Student: The target is an FMN-binding negative transcriptional regulator from Pseudomonadota.

Target sequence: MYIPKDFSQTDFKAVKDFIAGSPLANIMALTGDSVEICPAPLLWQVDEQNPLGYLMGHVAKVNPIVKIDAKNWKVVFTSQGHYISPNWYPTKAMTHKEVPTWNYQSVIFSVTPQLITNTSQIQQIVATMTDFFEHQLKQTNPSHEPWSLSDAPSDYINTMCRAIVGVKLTIDNFEAKFKLSQNKTLDNQQGVIDGLTQLQSATADNMATLINNLFKE

Starting minibinder: GDEEIFEATQSMFEFFLGDPPDFDQDKFLNGEIDDDLDDDEKELYEIFKEVFDLMKKYSDNGLPFFN

All structures and outcomes here come from computed predictions of the interface, not from measurements.

What does changing the binder's leucine 54 to methionine do?

Tutor: Computed binding stays about level, so leucine remains. Both side chains reach from helix 3 to the target's Asp155 and Tyr156. Methionine also touches Thr159, without evident benefit.

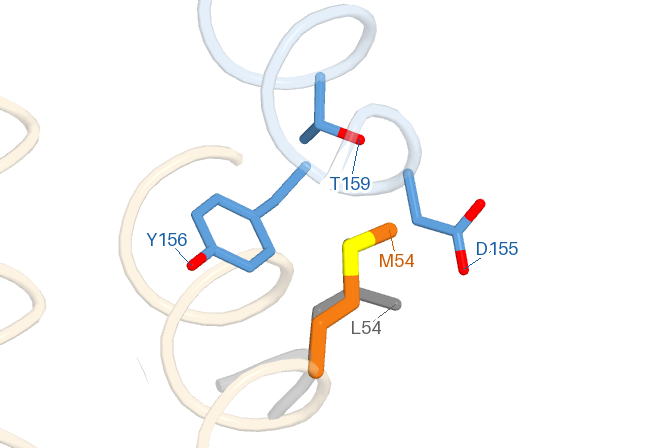
Leucine 54 (gray) to methionine (orange), with target Asp155, Tyr156 and Thr159 in blue. In every panel, a dashed line is a polar contact in that particular model; the text follows the consensus of the predictions, so the two can differ.

Student: Phenylalanine 15 to tyrosine, with isoleucine 47 to serine?

Tutor: The pair underperforms in silico. On helix 1, Tyr15 keeps the ring's contacts and adds a hydrogen bond to target Thr130. Little Ser47, on helix 3, loses target Arg162 and Ala163, which may outweigh that bond.

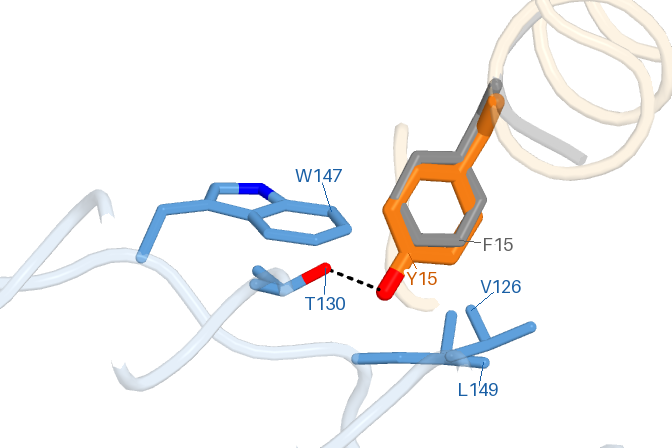
Phenylalanine 15 to tyrosine, with target Val126, Thr130, Trp147 and Leu149.

Student: Valine 51 to leucine?

Tutor: The modelled interface improves, making this the current lead. The longer side chain keeps target Met160 and trades Thr159 for Tyr156, whose ring probably offers better hydrophobic packing.

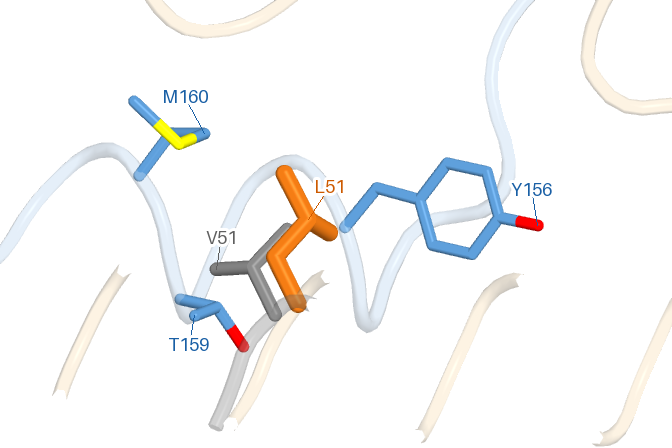
Valine 51 to leucine, with target Tyr156, Thr159 and Met160.

Student: Phenylalanine 16 to aspartate, plus phenylalanine 66 to leucine?

Tutor: Computed binding goes down sharply, and the binder cannot be placed reliably. In the current lead, Phe16 sits among target Val126, Leu149, Ile157, Met160 and Ile164, while loop residue Phe66 touches target Ala152. Burying a charge in that greasy pocket is the likelier problem, though the edits are not separated.

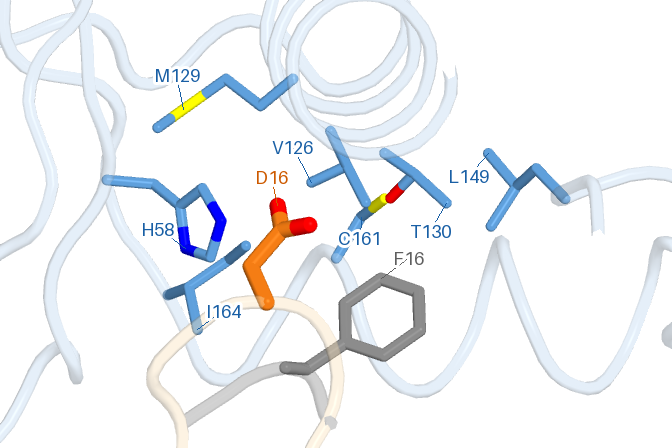
Phenylalanine 16 to aspartate, overlaid on the earlier pose near target His58, Val126 and Ile164.

Student: Isoleucine 47 to methionine?

Tutor: This variant is far inferior by the score. Methionine retains target Arg162 and Ala163 but leaves Thr159. Branched isoleucine may fit better, although the contacts hardly explain so large a drop.

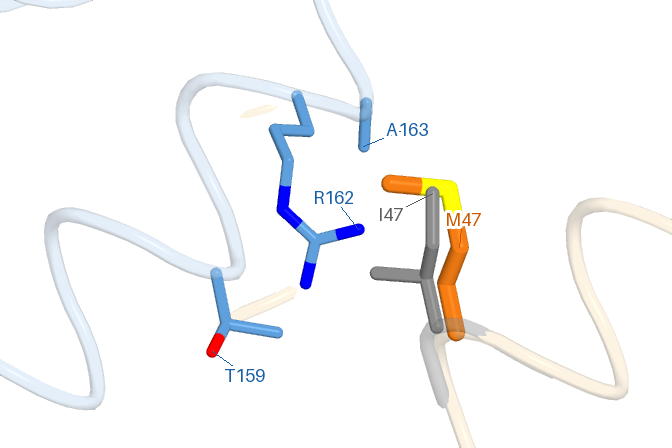
Isoleucine 47 to methionine, with target Thr159, Arg162 and Ala163.

Student: What about leucine 54 to glutamine and phenylalanine 65 to leucine?

Tutor: Computed binding goes up greatly, and both edits enter the current lead. Gln54 still lies against target Asp155 and Tyr156, and its amide hydrogen-bonds to Thr159. Where Phe65 only grazed the target, Leu65 makes a backbone hydrogen bond to Tyr156, and the binder's Phe66 and Asn67 gain contacts too. Either edit, or both, could be responsible.

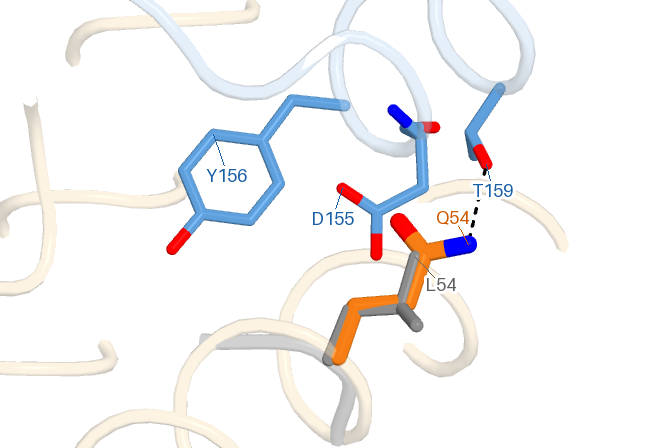
Leucine 54 to glutamine, with target Asp155, Tyr156 and Thr159.

Student: Tyrosine 58 to arginine?

Tutor: It is predicted to bind more tightly and becomes the current lead. Arginine, on helix 3, keeps the packing against target Pro153 and Tyr156 but loses the hydrogen bond to Asp155. Its positive charge might suit that acidic neighbourhood, but no salt bridge appears to explain the gain.

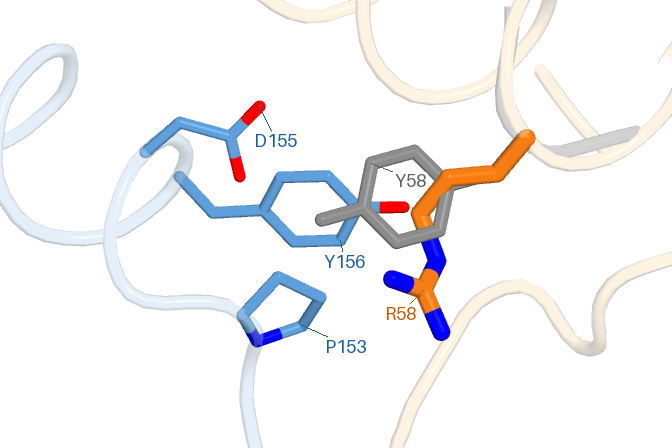
Tyrosine 58 to arginine, with target Pro153, Asp155 and Tyr156.

Student: Phenylalanine 16 to tyrosine?

Tutor: The modelled interface deteriorates. The backbone hydrogen bond to target His58 survives, but contacts with Ile157 and Cys161 go. The hydrophobic pocket probably accommodates a hydroxyl poorly.

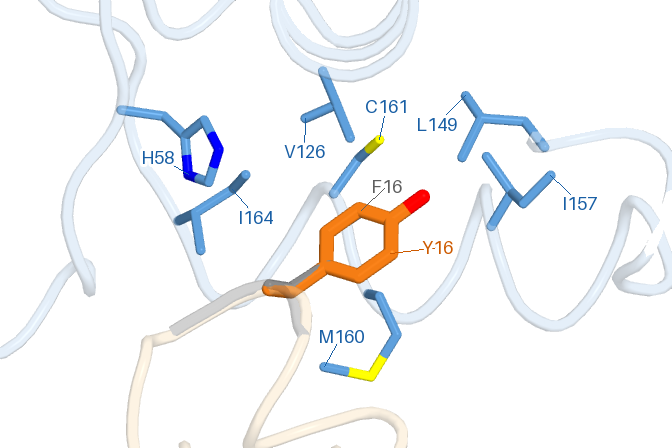
Phenylalanine 16 to tyrosine, with target His58, Ile157 and Cys161.

Student: And phenylalanine 16 to glutamate?

Tutor: That is predicted to bind far more weakly. Glutamate abandons the hydrophobic contacts and hydrogen-bonds to target His58 and Thr130. Those polar bonds apparently cannot replace a buried ring.

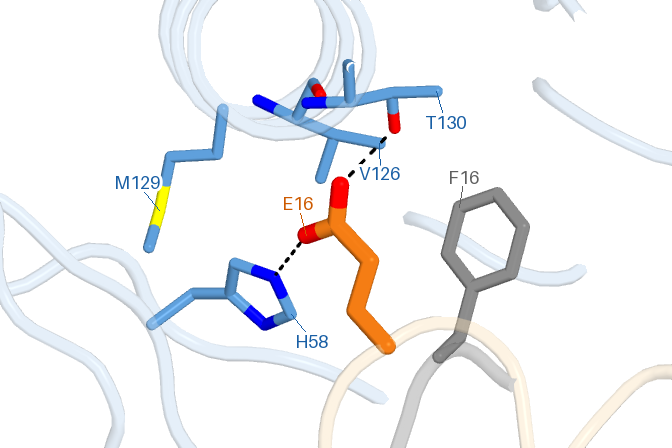
Phenylalanine 16 to glutamate near target His58 and Thr130, with the old binder overlaid on the new pose.

Student: Methionine 55 to leucine, together with arginine 58 to tryptophan?

Tutor: This variant underperforms badly in silico, with no dependable binding arrangement. Both original residues rest against target Tyr156. New branching and a bulky ring might crowd it, but that is conjecture.

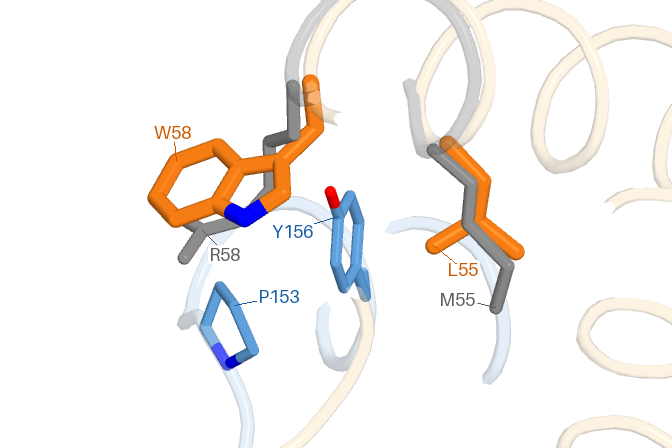
Methionine 55 to leucine and arginine 58 to tryptophan, with target Pro153 and Tyr156.

Student: Phenylalanine 16 to isoleucine?

Tutor: Computed binding goes down. Isoleucine holds on to target His58, Met160 and Ile164 but misses Val126, Ile157 and Cys161. Though hydrophobic, it seems too short to fill the pocket.

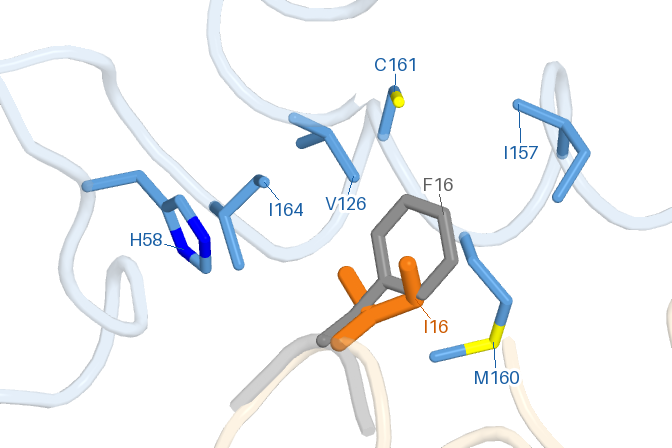
Phenylalanine 16 to isoleucine, with target Val126, Met160 and Ile164.

Student: Leucine 65 to aspartate?

Tutor: By the score, it is inferior to the current lead. Aspartate still hydrogen-bonds to target Tyr156, but binder Phe66 leaves that ring, and binder Asn67 loses its bonds to the target backbone at Ser150 and Ala152. The edit appears to unsettle the surrounding loop.

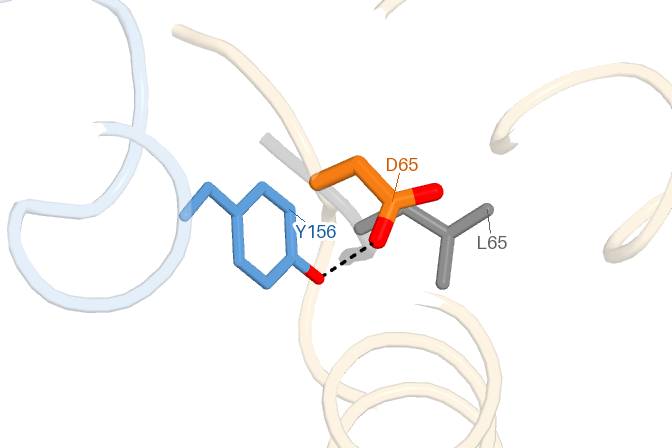
Leucine 65 to aspartate, with target Tyr156.

Student: Methionine 12 to phenylalanine?

Tutor: Weaker binding is predicted. This helix 1 residue keeps target Met160 and adds Ala152 and Tyr156, so the contacts don't explain the decline. A rigid ring may fit less comfortably than flexible methionine.

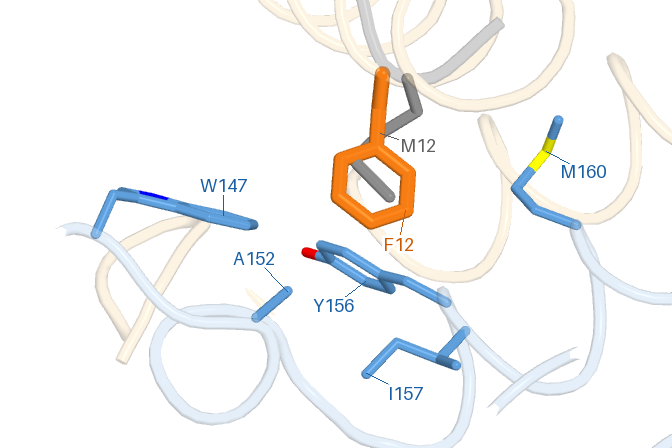
Methionine 12 to phenylalanine, with target Ala152, Tyr156 and Met160.

Student: Leucine 17 to alanine, with leucine 65 to glutamine?

Tutor: The modelled interface deteriorates greatly. Ala17 touches target Ala60 but no longer reaches Ala163 or Ile164. Gln65 hydrogen-bonds to target Tyr156, yet its loop neighbours lose their hold on that ring and on target Ser150. Both losses may contribute.

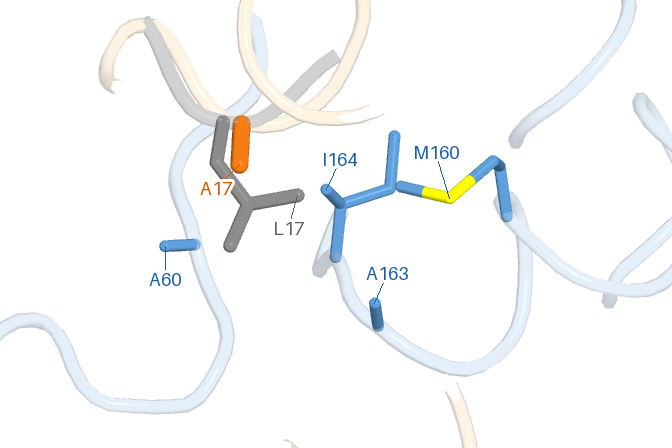
Leucine 17 to alanine, with target Ala60, Ala163 and Ile164.

Student: Phenylalanine 13 to tyrosine and leucine 51 to methionine?

Tutor: Together they underperform in silico. Tyr13 only brushes target Met160, where phenylalanine sat firmly, while Met51 keeps leucine's partners and adds target Thr159. Looser packing on Met160 is a plausible cause, but neither edit is isolated.

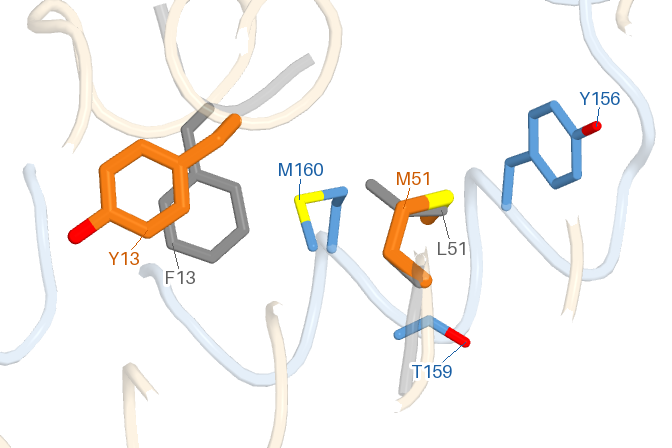
Phenylalanine 13 to tyrosine and leucine 51 to methionine, with target Tyr156, Thr159 and Met160.

Student: Phenylalanine 16 to tryptophan?

Tutor: Computed binding goes down. Tryptophan meets the same target residues as phenylalanine, so the contacts offer no explanation. Its larger ring may strain the fit.

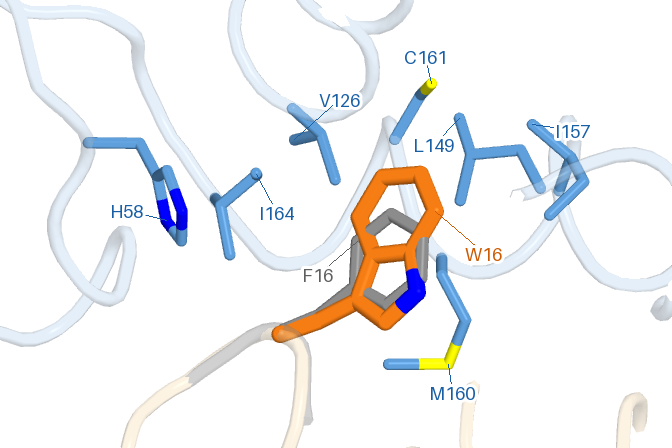
Phenylalanine 16 to tryptophan, with target Val126, Ile157, Met160 and Ile164.

Student: Phenylalanine 13 to leucine, plus leucine 17 to phenylalanine?

Tutor: The swap is much inferior by the score. Leu13 merely skims target Met160 and Ala163. Phe17 keeps target Ala60 but shifts from Ala163 and Ile164 to Val62, which binder Leu44 stops touching. The composition is unchanged, so where the bulk sits evidently matters.

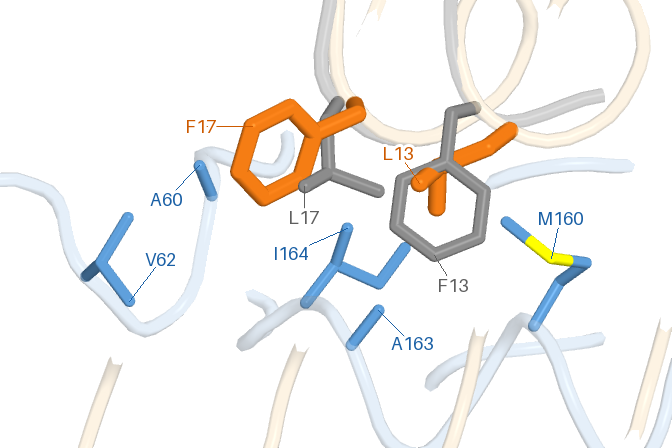
Phenylalanine 13 to leucine and leucine 17 to phenylalanine, with target Val62, Met160 and Ile164.

Student: Glutamate 50 to tyrosine, with asparagine 67 to methionine?

Tutor: This variant is predicted to bind much more weakly. Uncharged Tyr50 loses the salt bridge to target Arg162 and the hydrogen bond to Thr159. Met67 gives up the hydrogen bonds to the target backbone from Ser150 to Ala152. Either polar loss could matter.

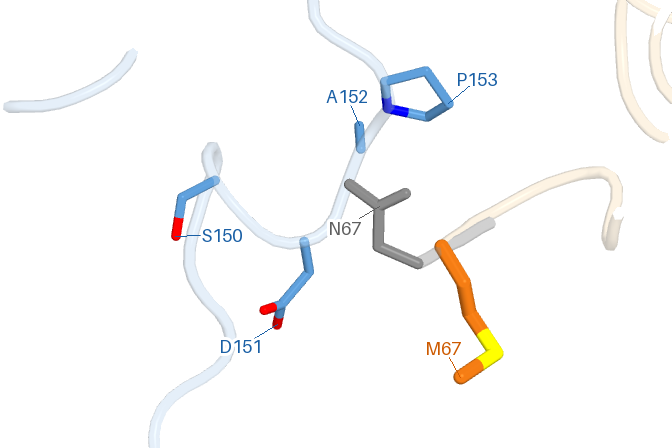
Asparagine 67 to methionine, with target Ser150, Asp151, Ala152 and Pro153.

Student: Which variant ranks highest overall?

Tutor: The one combining valine 51 to leucine, leucine 54 to glutamine, phenylalanine 65 to leucine and tyrosine 58 to arginine. It far outperforms the start in silico, with a confidently predicted interface.

Its sequence: GDEEIFEATQSMFEFFLGDPPDFDQDKFLNGEIDDDLDDDEKELYEIFKELFDQMKKRSDNGLPLFN

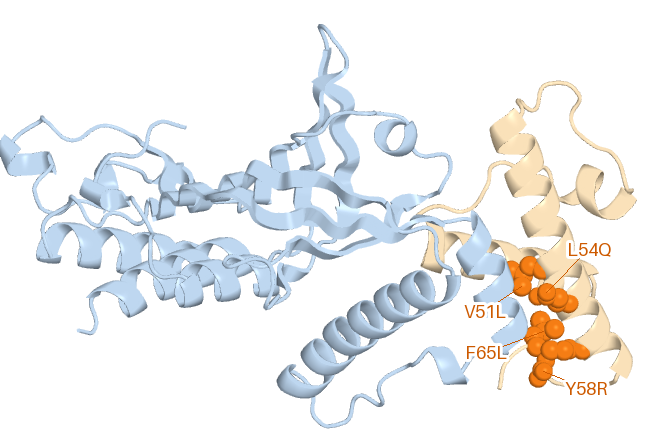
The final complex, with the target pale blue, the binder pale orange and side chains that differ from the start as orange spheres.

Student: So what does this target want from a binder?

Tutor: The predictions favor a closely fitted hydrophobic centre. On binder helix 1, Phe16 fills the pocket around target Val126, Met160 and Ile164, flanked by Met12, Phe13, Phe15 and Leu17. On helix 3, branched Ile47, Leu51 and Met55 cover the target helix from Tyr156 to Ala163, and arginine is preferred to tyrosine at 58.

Around that centre, the best model uses polar partners. Binder Asp40, Glu43 and Glu50 pair with target Lys67, Lys61 and Arg162, and Gln54 bonds to target Thr159. In the binder's loop, Leu65 and Phe66 hold target Tyr156 while Asn67 bonds to the target backbone.

The predictions disfavor charge, a hydroxyl or a different size at binder position 16, as well as phenylalanine at 12, methionine at 47 and aspartate at 65. Less certainly, paired edits argue against shrinking 17 or 47, or replacing the polar groups at 50 and 67. Extra contacts alone do not ensure better computed binding.